Client: The target is the divalent-cation tolerance protein CutA from Verrucomicrobiota: MKLALTTFATQEEAAAVVRQLLEERVIACGTILPPARSLYVWHGKVEDSTESVVLLKTGASRLDDLRERLLALHPYDTPEFVVLDPETASPAYLAWVRQSCGE

The starting antibody Fv, with each chain numbered sequentially, is: VH: EVQLVESGGGLVQPGGSLRLSCAASGFTLGLYDMHWVRQAPGQGLEWVAYILKGGRYTSYADSVKGRFTISADTSKNTAYLQMNSLRAEDTAVYYCARDQEIKSPRTRRDSLEYWGQGTLVTVSS VL: DIQMTQSPSSLSASVGDRVTITCRASQSISDLLAWYQQKPGKAPKLLIYSASSLQSGVPSRFSGSRSGTDFTLTISSLQPEDFATYYCQQYDFLLLQWTFGQGTKVEIK

Predicted structure:
Amino acid sequence: MKLALTTFATQEEAAAVVRQLLEERVIACGTILPPARSLYVWHGKVEDSTESVVLLKTGASRLDDLRERLLALHPYDTPEFVVLDPETASPAYLAWVRQSCGE
Amino acid sequence: EVQLVESGGGLVQPGGSLRLSCAASGFTLGLYDMHWVRQAPGQGLEWVAYILKGGRYTSYADSVKGRFTISADTSKNTAYLQMNSLRAEDTAVYYCARDQEIKSPRTRRDSLEYWGQGTLVTVSS
Amino acid sequence: DIQMTQSPSSLSASVGDRVTITCRASQSISDLLAWYQQKPGKAPKLLIYSASSLQSGVPSRFSGSRSGTDFTLTISSLQPEDFATYYCQQYDFLLLQWTFGQGTKVEIK
């Protein structure tokens, strides 16, 4: 399985995209964290934004499909898509993830 | 400095085809989403087509789906609208438009900041 | 089809008046709405993006707001150069569709 991090401007946008990705079976789960502050430098200026962080869980074979669908559906022009590779997962959970993504 | 110049409009018979060009200058076209928006004489604005930067994803208004194709040639810094099976109701001024300037990684693609002057397409029998 | 119901279709106002134009989205899950001004024979000009963010170079008498699926453009004190047609536009990121309202023509009284 793979994990992917992304962020949205609002909880509502996050939930809408996660729901759509679930319906398309490109993810097994999308966990929407409580609102967070993102601080970063842009053109020499520190920006401070409130965002919704999302952790997406998918089958390894669906990662390219997930990337393409997320980039198309995401309201941000340059959305975050950071992939994490779990060292291990419990066998039952891994089986559920694979089944949910049509693996 | 950012400029969009449409060309290729004209008179065409129903069922005919026409290809519009949108020449971009002052920015790299492949880094921005591009749109076509049309306006029939005396009428409101109608969004027509969209191409995601990188060119791998497109979308269309239902009124043109299956007949129109948006594309981009990054080597020519030009976007295109191929219009097939033209109908009288396709008569309009066609604008190309670019999404807003990217001001941060959180800039959203909800608005059209730069517009061309438009090119007139007339479909008449 | 996503629909934007823009009201009124036209209005007459005097210089100095407060003008309010409303768009109701048939579906909105976000503040992804823009407002444009168009003068005859010209391309539209972006005024407001993300429901309430003022575009660079646009006078501060223009403002935008949202309440649920209802979006409002306000001109706090109408100026002679503000006589134009105004359009809202929603971005539906799930369908990858952009939908304009029907327009509101603002005329001098």

Consultant: All structures and effects here are computational predictions about the binding interface, not measurements.

Client: What does HC Arg56Lys/LC Leu32Ile do?

Consultant: It comes out level in the prediction, so the parent sequence stays. HC Lys56 preserves the salt bridge to target Glu68, while LC Ile32 only grazes target Pro75, against which the leucine rests.

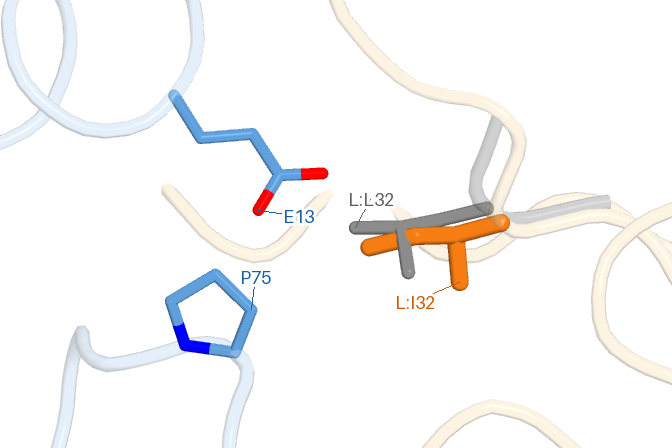
LC Leu32Ile beside target Glu13 and Pro75, with the old side chain gray, the new one orange and target residues blue. The close-ups each come from a single predicted structure, whose polar contacts are dashed; a bond that most other predictions lack is treated as absent in the text.

Client: How about HC Ser104Asp/LC Phe93Leu?

Consultant: The calculation disfavors it. HC Asp104 adds a hydrogen bond to target Tyr40, but in CDR-L3, leucine hardly reaches the surface that phenylalanine covers: target Glu13, Ala16, Val17 and Pro75. That lost packing is the likelier cost.

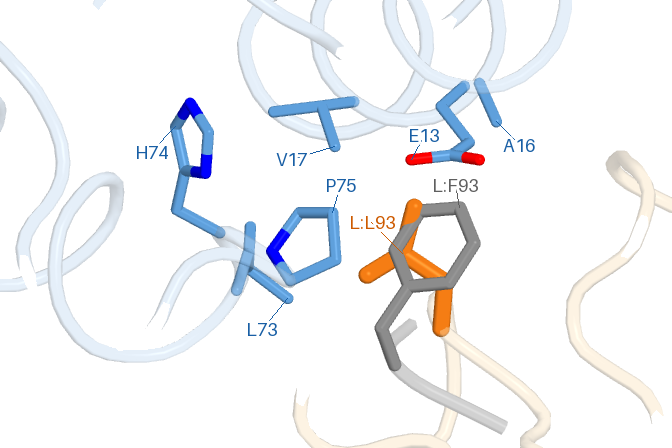
LC Phe93Leu with target Glu13, Ala16, Val17 and Pro75.

Client: And HC Arg106Lys/Arg109Lys, in CDR-H3?

Consultant: Predicted binding is about unchanged, and neither substitution is kept. HC Lys106 still pairs with target Glu51. HC Lys109 retains hydrogen bonds to the backbone of target Leu71 and His74 and adds Ala72, so lysine seems an adequate replacement.

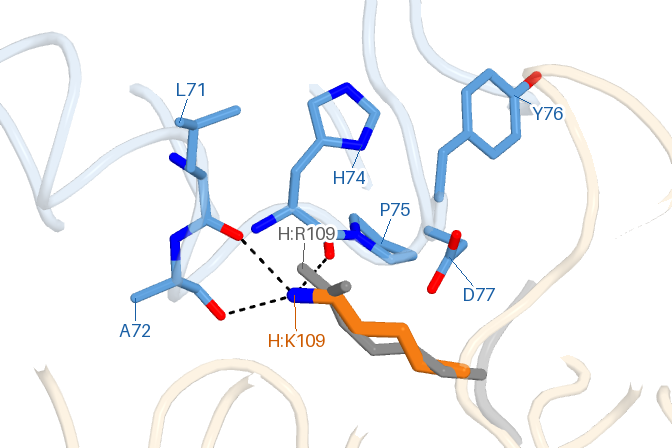
HC Arg109Lys with target Leu71, Ala72 and His74 through Asp77.

Client: What happens with HC Tyr57Leu/Asp99Thr?

Consultant: The calculation has no preference, so the parent sequence stands. HC Leu57 sits against target Ala72 as tyrosine does. HC Thr99 removes a negative charge near target Asp77, but the salt bridge from HC Arg56 disappears, perhaps offsetting that relief.

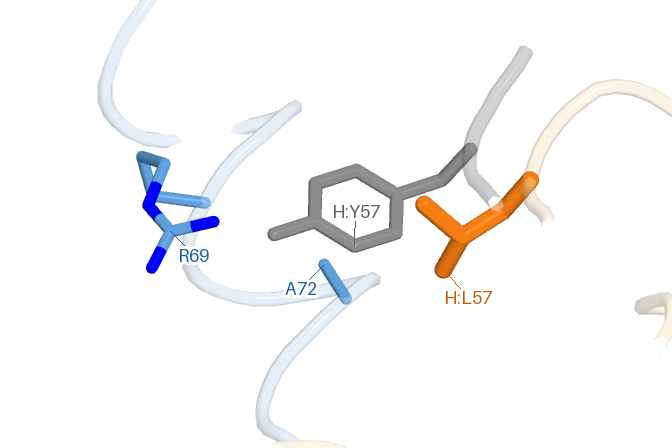
HC Tyr57Leu beside target Arg69 and Ala72.

Client: What about HC Ser104Arg/Thr107Trp?

Consultant: This candidate ties in the prediction and is set aside. HC Arg104 gains a salt bridge to target Glu47 without evident benefit. HC position 107 bonds to target Asp77 through its backbone, and the tryptophan ring adds no contact.

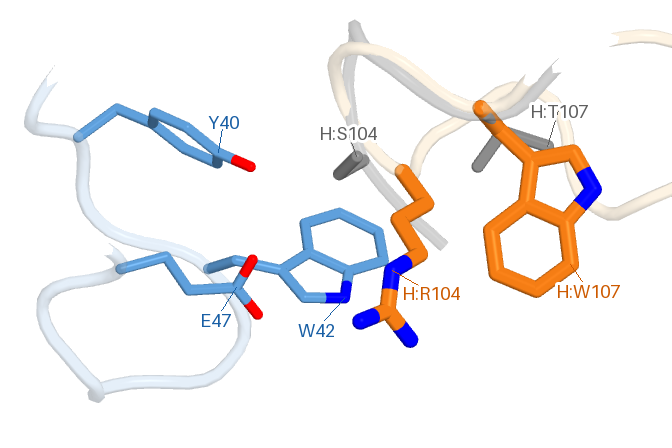
HC Ser104Arg/Thr107Trp with target Tyr40, Trp42 and Glu47.

Client: How does HC Tyr57Glu/Arg108Ser fare?

Consultant: It is predicted to diminish binding. HC Arg108 pairs with target Glu13 and lies against target Ala9, Pro75 and Tyr76; short, neutral serine gives up most of this. A new salt bridge from HC Glu57 to target Arg69 apparently cannot compensate.

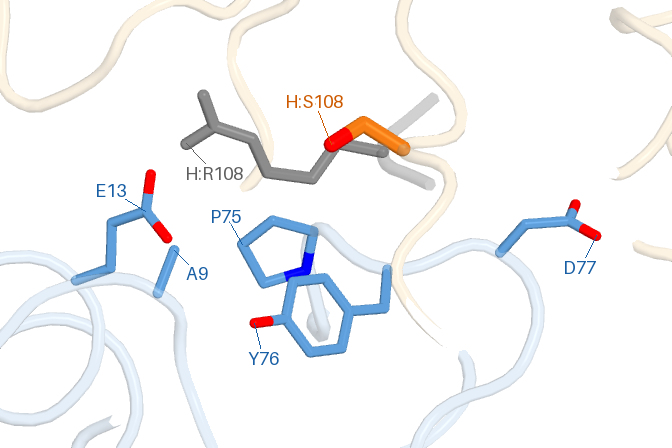
HC Arg108Ser with target Ala9, Glu13, Pro75 and Tyr76.

Client: And HC Arg56Glu/LC Phe93Thr?

Consultant: That comes out behind in the prediction. HC Glu56 turns an attraction to target Glu68 into a meeting of like charges. LC Thr93 trades broad aromatic packing for hydrogen bonds to the target backbone at Leu73 and His74. Either could hurt.

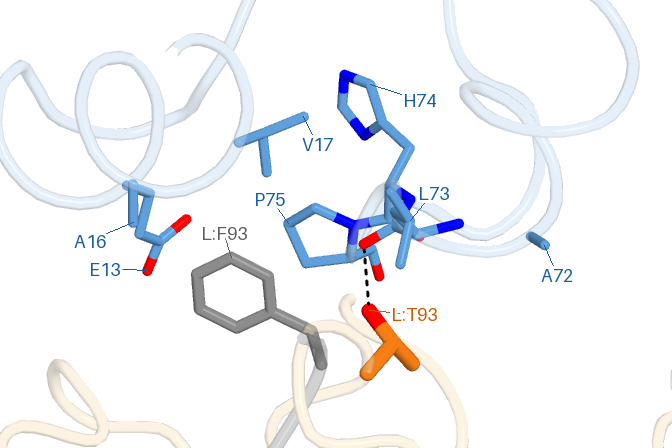
LC Phe93Thr with target Ala16, Val17, Leu73, His74 and Pro75.

Client: What of HC Asp99Asn/Ile102Pro?

Consultant: It is favored by the calculation and becomes the parent sequence. HC Asn99 hydrogen-bonds to target Asp77, where aspartate presents a like charge. HC Pro102 touches that residue less than isoleucine does, but may stiffen CDR-H3. Their contributions cannot be separated.

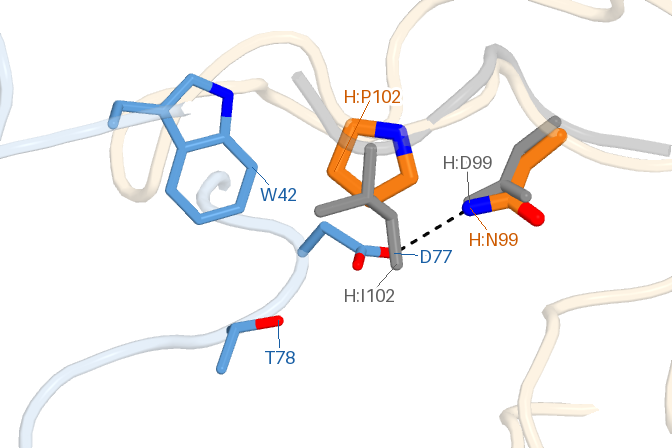
HC Asp99Asn/Ile102Pro near target Trp42, Asp77 and Thr78.

Client: How does HC Pro102Thr/LC Ser30Thr compare?

Consultant: The prediction puts it behind the new parent sequence. HC Thr102 gains a hydrogen bond to target Asp77 as HC Asn99 loses its own. LC Thr30 contacts target Glu12 and Glu13 but lacks serine's hydrogen bond to the latter. These losses may outweigh the gains.

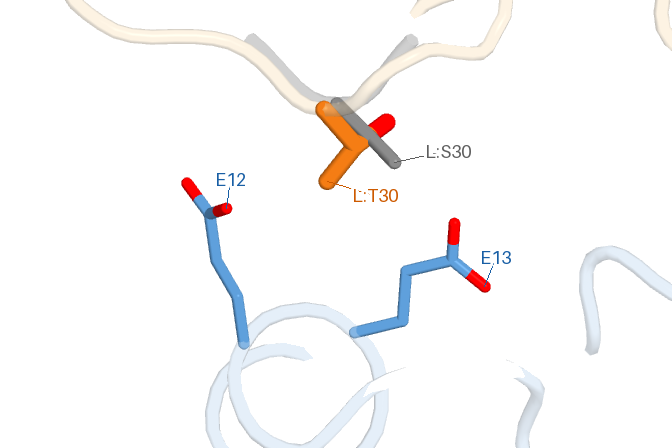
LC Ser30Thr beside target Glu12 and Glu13.

Client: What about HC Arg56Lys/Arg108Ile?

Consultant: Binding is predicted to diminish. HC Lys56 keeps its salt bridge, whereas HC Ile108 still touches target Pro75 and Tyr76 but cannot pair with target Glu13. This suggests that packing alone is insufficient there.

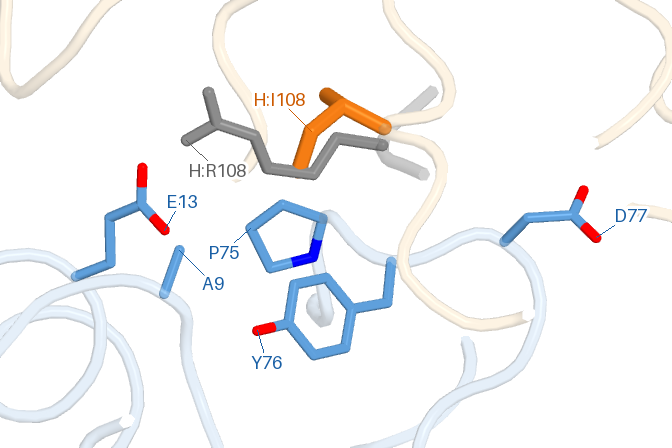
HC Arg108Ile with target Glu13, Pro75 and Tyr76.

Client: And HC Asp33His/LC Leu32Trp?

Consultant: The calculation strongly disfavors it. HC His33 bonds to target Asp77, and LC Trp32 settles against target Glu13 and Pro75, which looks helpful. HC Asn99 loses its hydrogen bond and HC Arg108 some packing, but the contacts do not explain so large a drop.

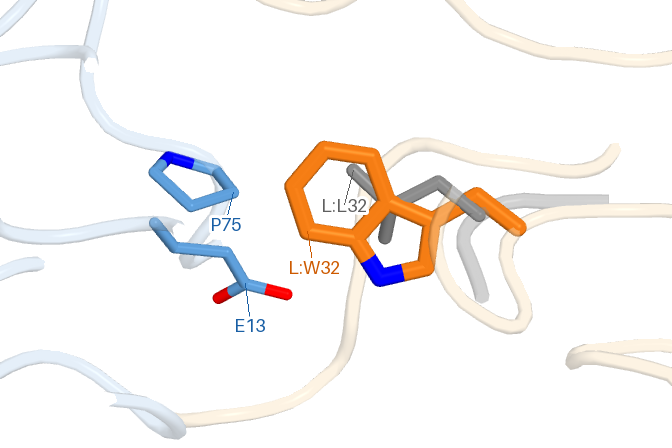
LC Leu32Trp beside target Glu13 and Pro75.

Client: What does HC Arg109Asn/LC Phe93Leu do?

Consultant: It comes out far behind in the prediction. HC Arg109 bonds to the target backbone at Leu71, His74, Pro75 and Tyr76, while the shorter asparagine holds no lasting contact. LC Leu93 again gives up the ring's packing, so two anchors probably weaken together.

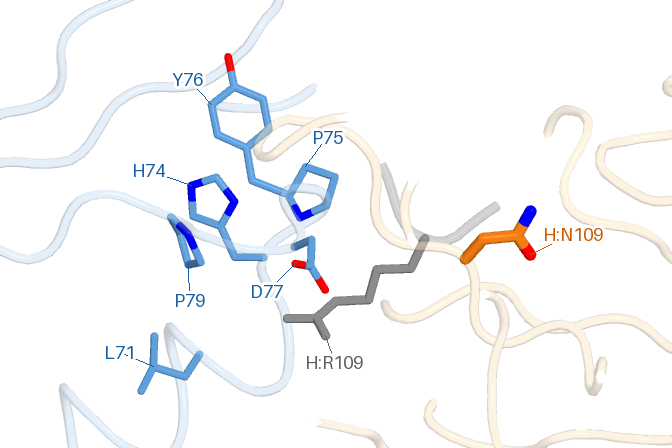
HC Arg109Asn with target Leu71 and His74 through Asp77.

Client: How about HC Arg109Lys/LC Ser30Tyr?

Consultant: This candidate is predicted to boost binding and is carried forward. HC Lys109 keeps most of the backbone bonds, exchanging target Tyr76 for Ala72. In CDR-L1, LC Tyr30 replaces a hydrogen bond with packing across target Glu12 and Glu13. The same lysine appears in an earlier tie, which hints at tyrosine's role without isolating it.

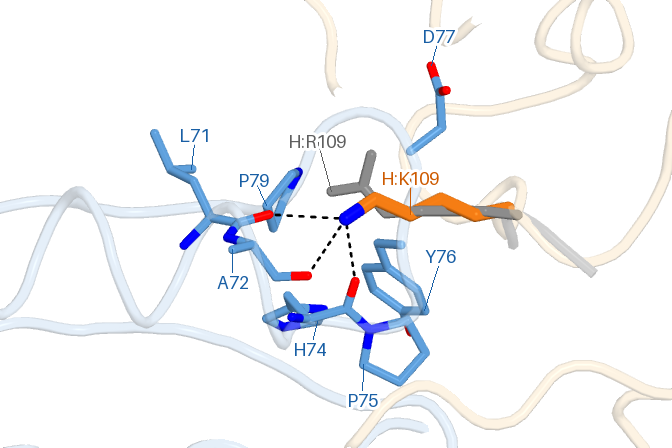
HC Arg109Lys with target Leu71, Ala72, His74, Pro75 and Tyr76.

Client: What happens with HC Arg106Phe/LC Leu94Trp?

Consultant: Predicted binding diminishes sharply. HC Phe106 retains much of the packing but loses the salt bridge to target Glu51 and hydrogen bond to target Ser49, plausibly a poor trade at a polar site. Bulkier LC Trp94 also shifts contact from target Val17 to Arg19.

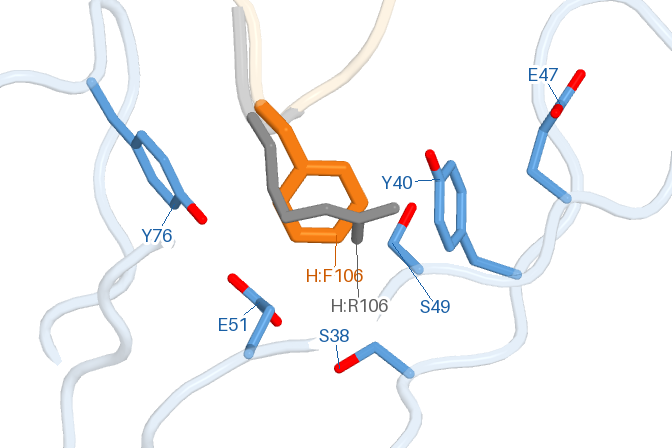
HC Arg106Phe with target Tyr40, Ser49, Glu51 and Tyr76.

Client: And HC Lys53His/Pro102Ile?

Consultant: It is disfavored by the calculation. In CDR-H2, HC Lys53 holds target Asp77 through a salt bridge and a hydrogen bond to its backbone; shorter, mostly neutral histidine makes neither. HC Ile102 restores packing there, apparently too little to compensate.

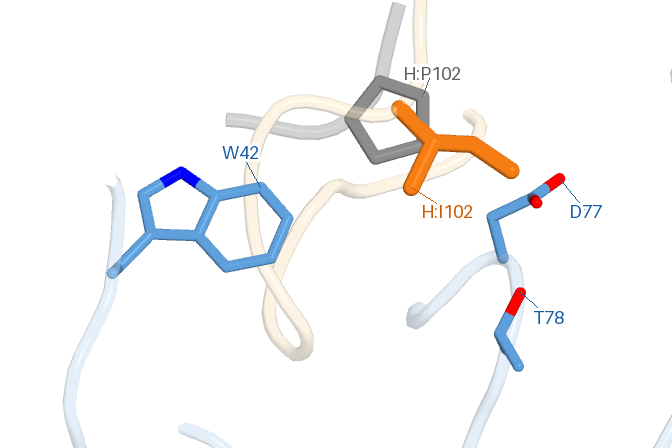
HC Pro102Ile near target Trp42, Asp77 and Thr78.

Client: What about LC Tyr91Trp/Phe93Ile?

Consultant: The prediction places it far behind. LC Trp91 adds contact with target His74, but LC Ile93 keeps only target Pro75, leaving the target helix at Glu13, Ala16 and Val17. Again, the phenylalanine's reach seems important.

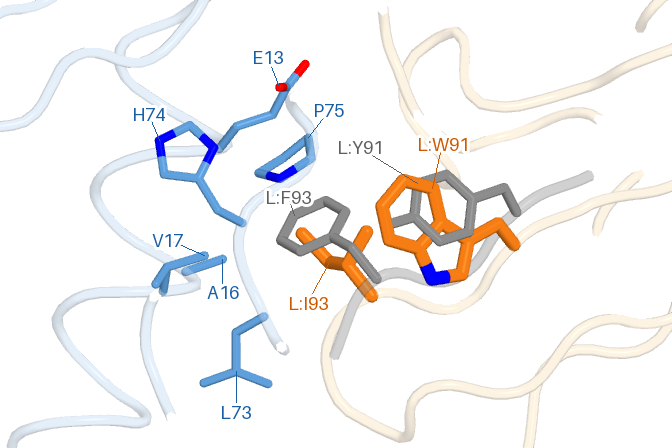
LC Tyr91Trp/Phe93Ile with target Glu13, Ala16, Val17, His74 and Pro75.

Client: How does HC Asp33Gly/Arg108Lys fare?

Consultant: It comes out ahead in the prediction and becomes the parent sequence. HC Gly33 removes a CDR-H1 negative charge near target Asp77, while HC Lys108 preserves both the packing and the salt bridge to target Glu13. HC Lys53 also gains a hydrogen bond to target Thr78. Reduced repulsion is plausible, though either substitution may contribute.

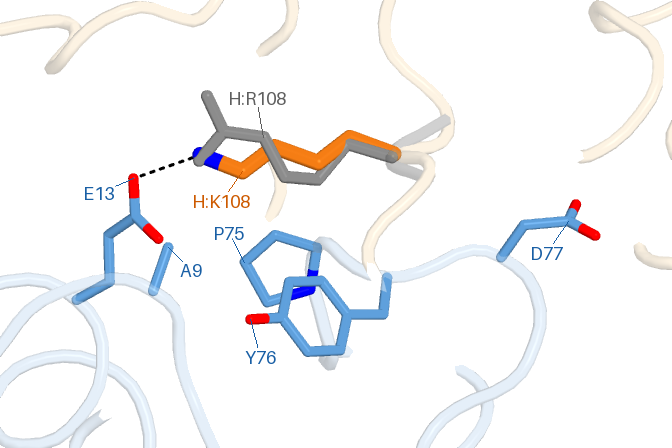
HC Arg108Lys with target Glu13, Pro75 and Tyr76.

Client: And HC Ser104Gly/LC Tyr30Lys?

Consultant: The calculation disfavors this candidate. HC Gly104 only brushes target Trp42, and neighboring HC Pro105 loses its packing on that ring. LC Lys30 keeps contact with target Glu12, loses Glu13 and forms no salt bridge. Reduced packing may explain the result.

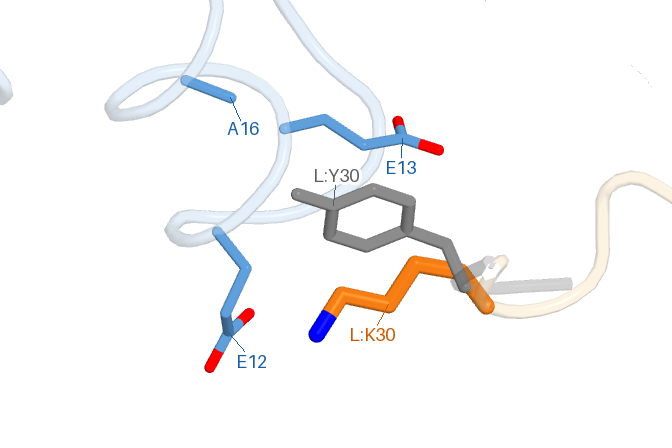
LC Tyr30Lys near target Glu12, Glu13 and Ala16.

Client: Which design is best overall?

Consultant: The one carrying HC Asp33Gly/Asp99Asn/Ile102Pro/Arg108Lys/Arg109Lys and LC Ser30Tyr. It comes out far ahead of the start in the prediction, with a confidently modeled interface: VH: EVQLVESGGGLVQPGGSLRLSCAASGFTLGLYGMHWVRQAPGQGLEWVAYILKGGRYTSYADSVKGRFTISADTSKNTAYLQMNSLRAEDTAVYYCARNQEPKSPRTKKDSLEYWGQGTLVTVSS VL: DIQMTQSPSSLSASVGDRVTITCRASQSIYDLLAWYQQKPGKAPKLLIYSASSLQSGVPSRFSGSRSGTDFTLTISSLQPEDFATYYCQQYDFLLLQWTFGQGTKVEIK

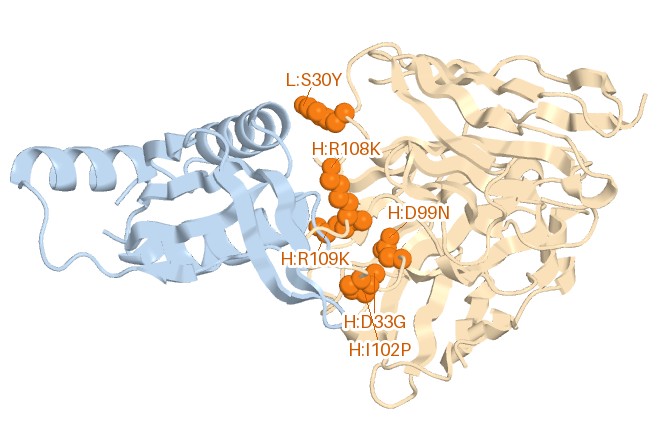
The final complex, with the target pale blue, the binder pale orange and substituted side chains as orange spheres.

Client: What does this target want from a binder?

Consultant: The predictions favor long, positive side chains facing its acidic residues: lysine at HC 53 for target Asp77, and lysine or arginine at HC 106 and HC 108 for target Glu51 and Glu13, respectively. Either also suits HC 109, donating hydrogen bonds to the target backbone.

Around these, they favor LC Phe93 spanning the target helix and Pro75, LC Tyr30 across target Glu12 and Glu13, and HC Ser104 and HC Pro105 against target Trp42. Near target Asp77, the preferred combination is uncharged: HC Gly33, HC Asn99 and HC Pro102.

They disfavor candidates that neutralize the positive anchors, shrink LC Phe93, or put tryptophan at LC 32, 91 or 94. Because the substitutions come in pairs, each single-position preference remains an inference.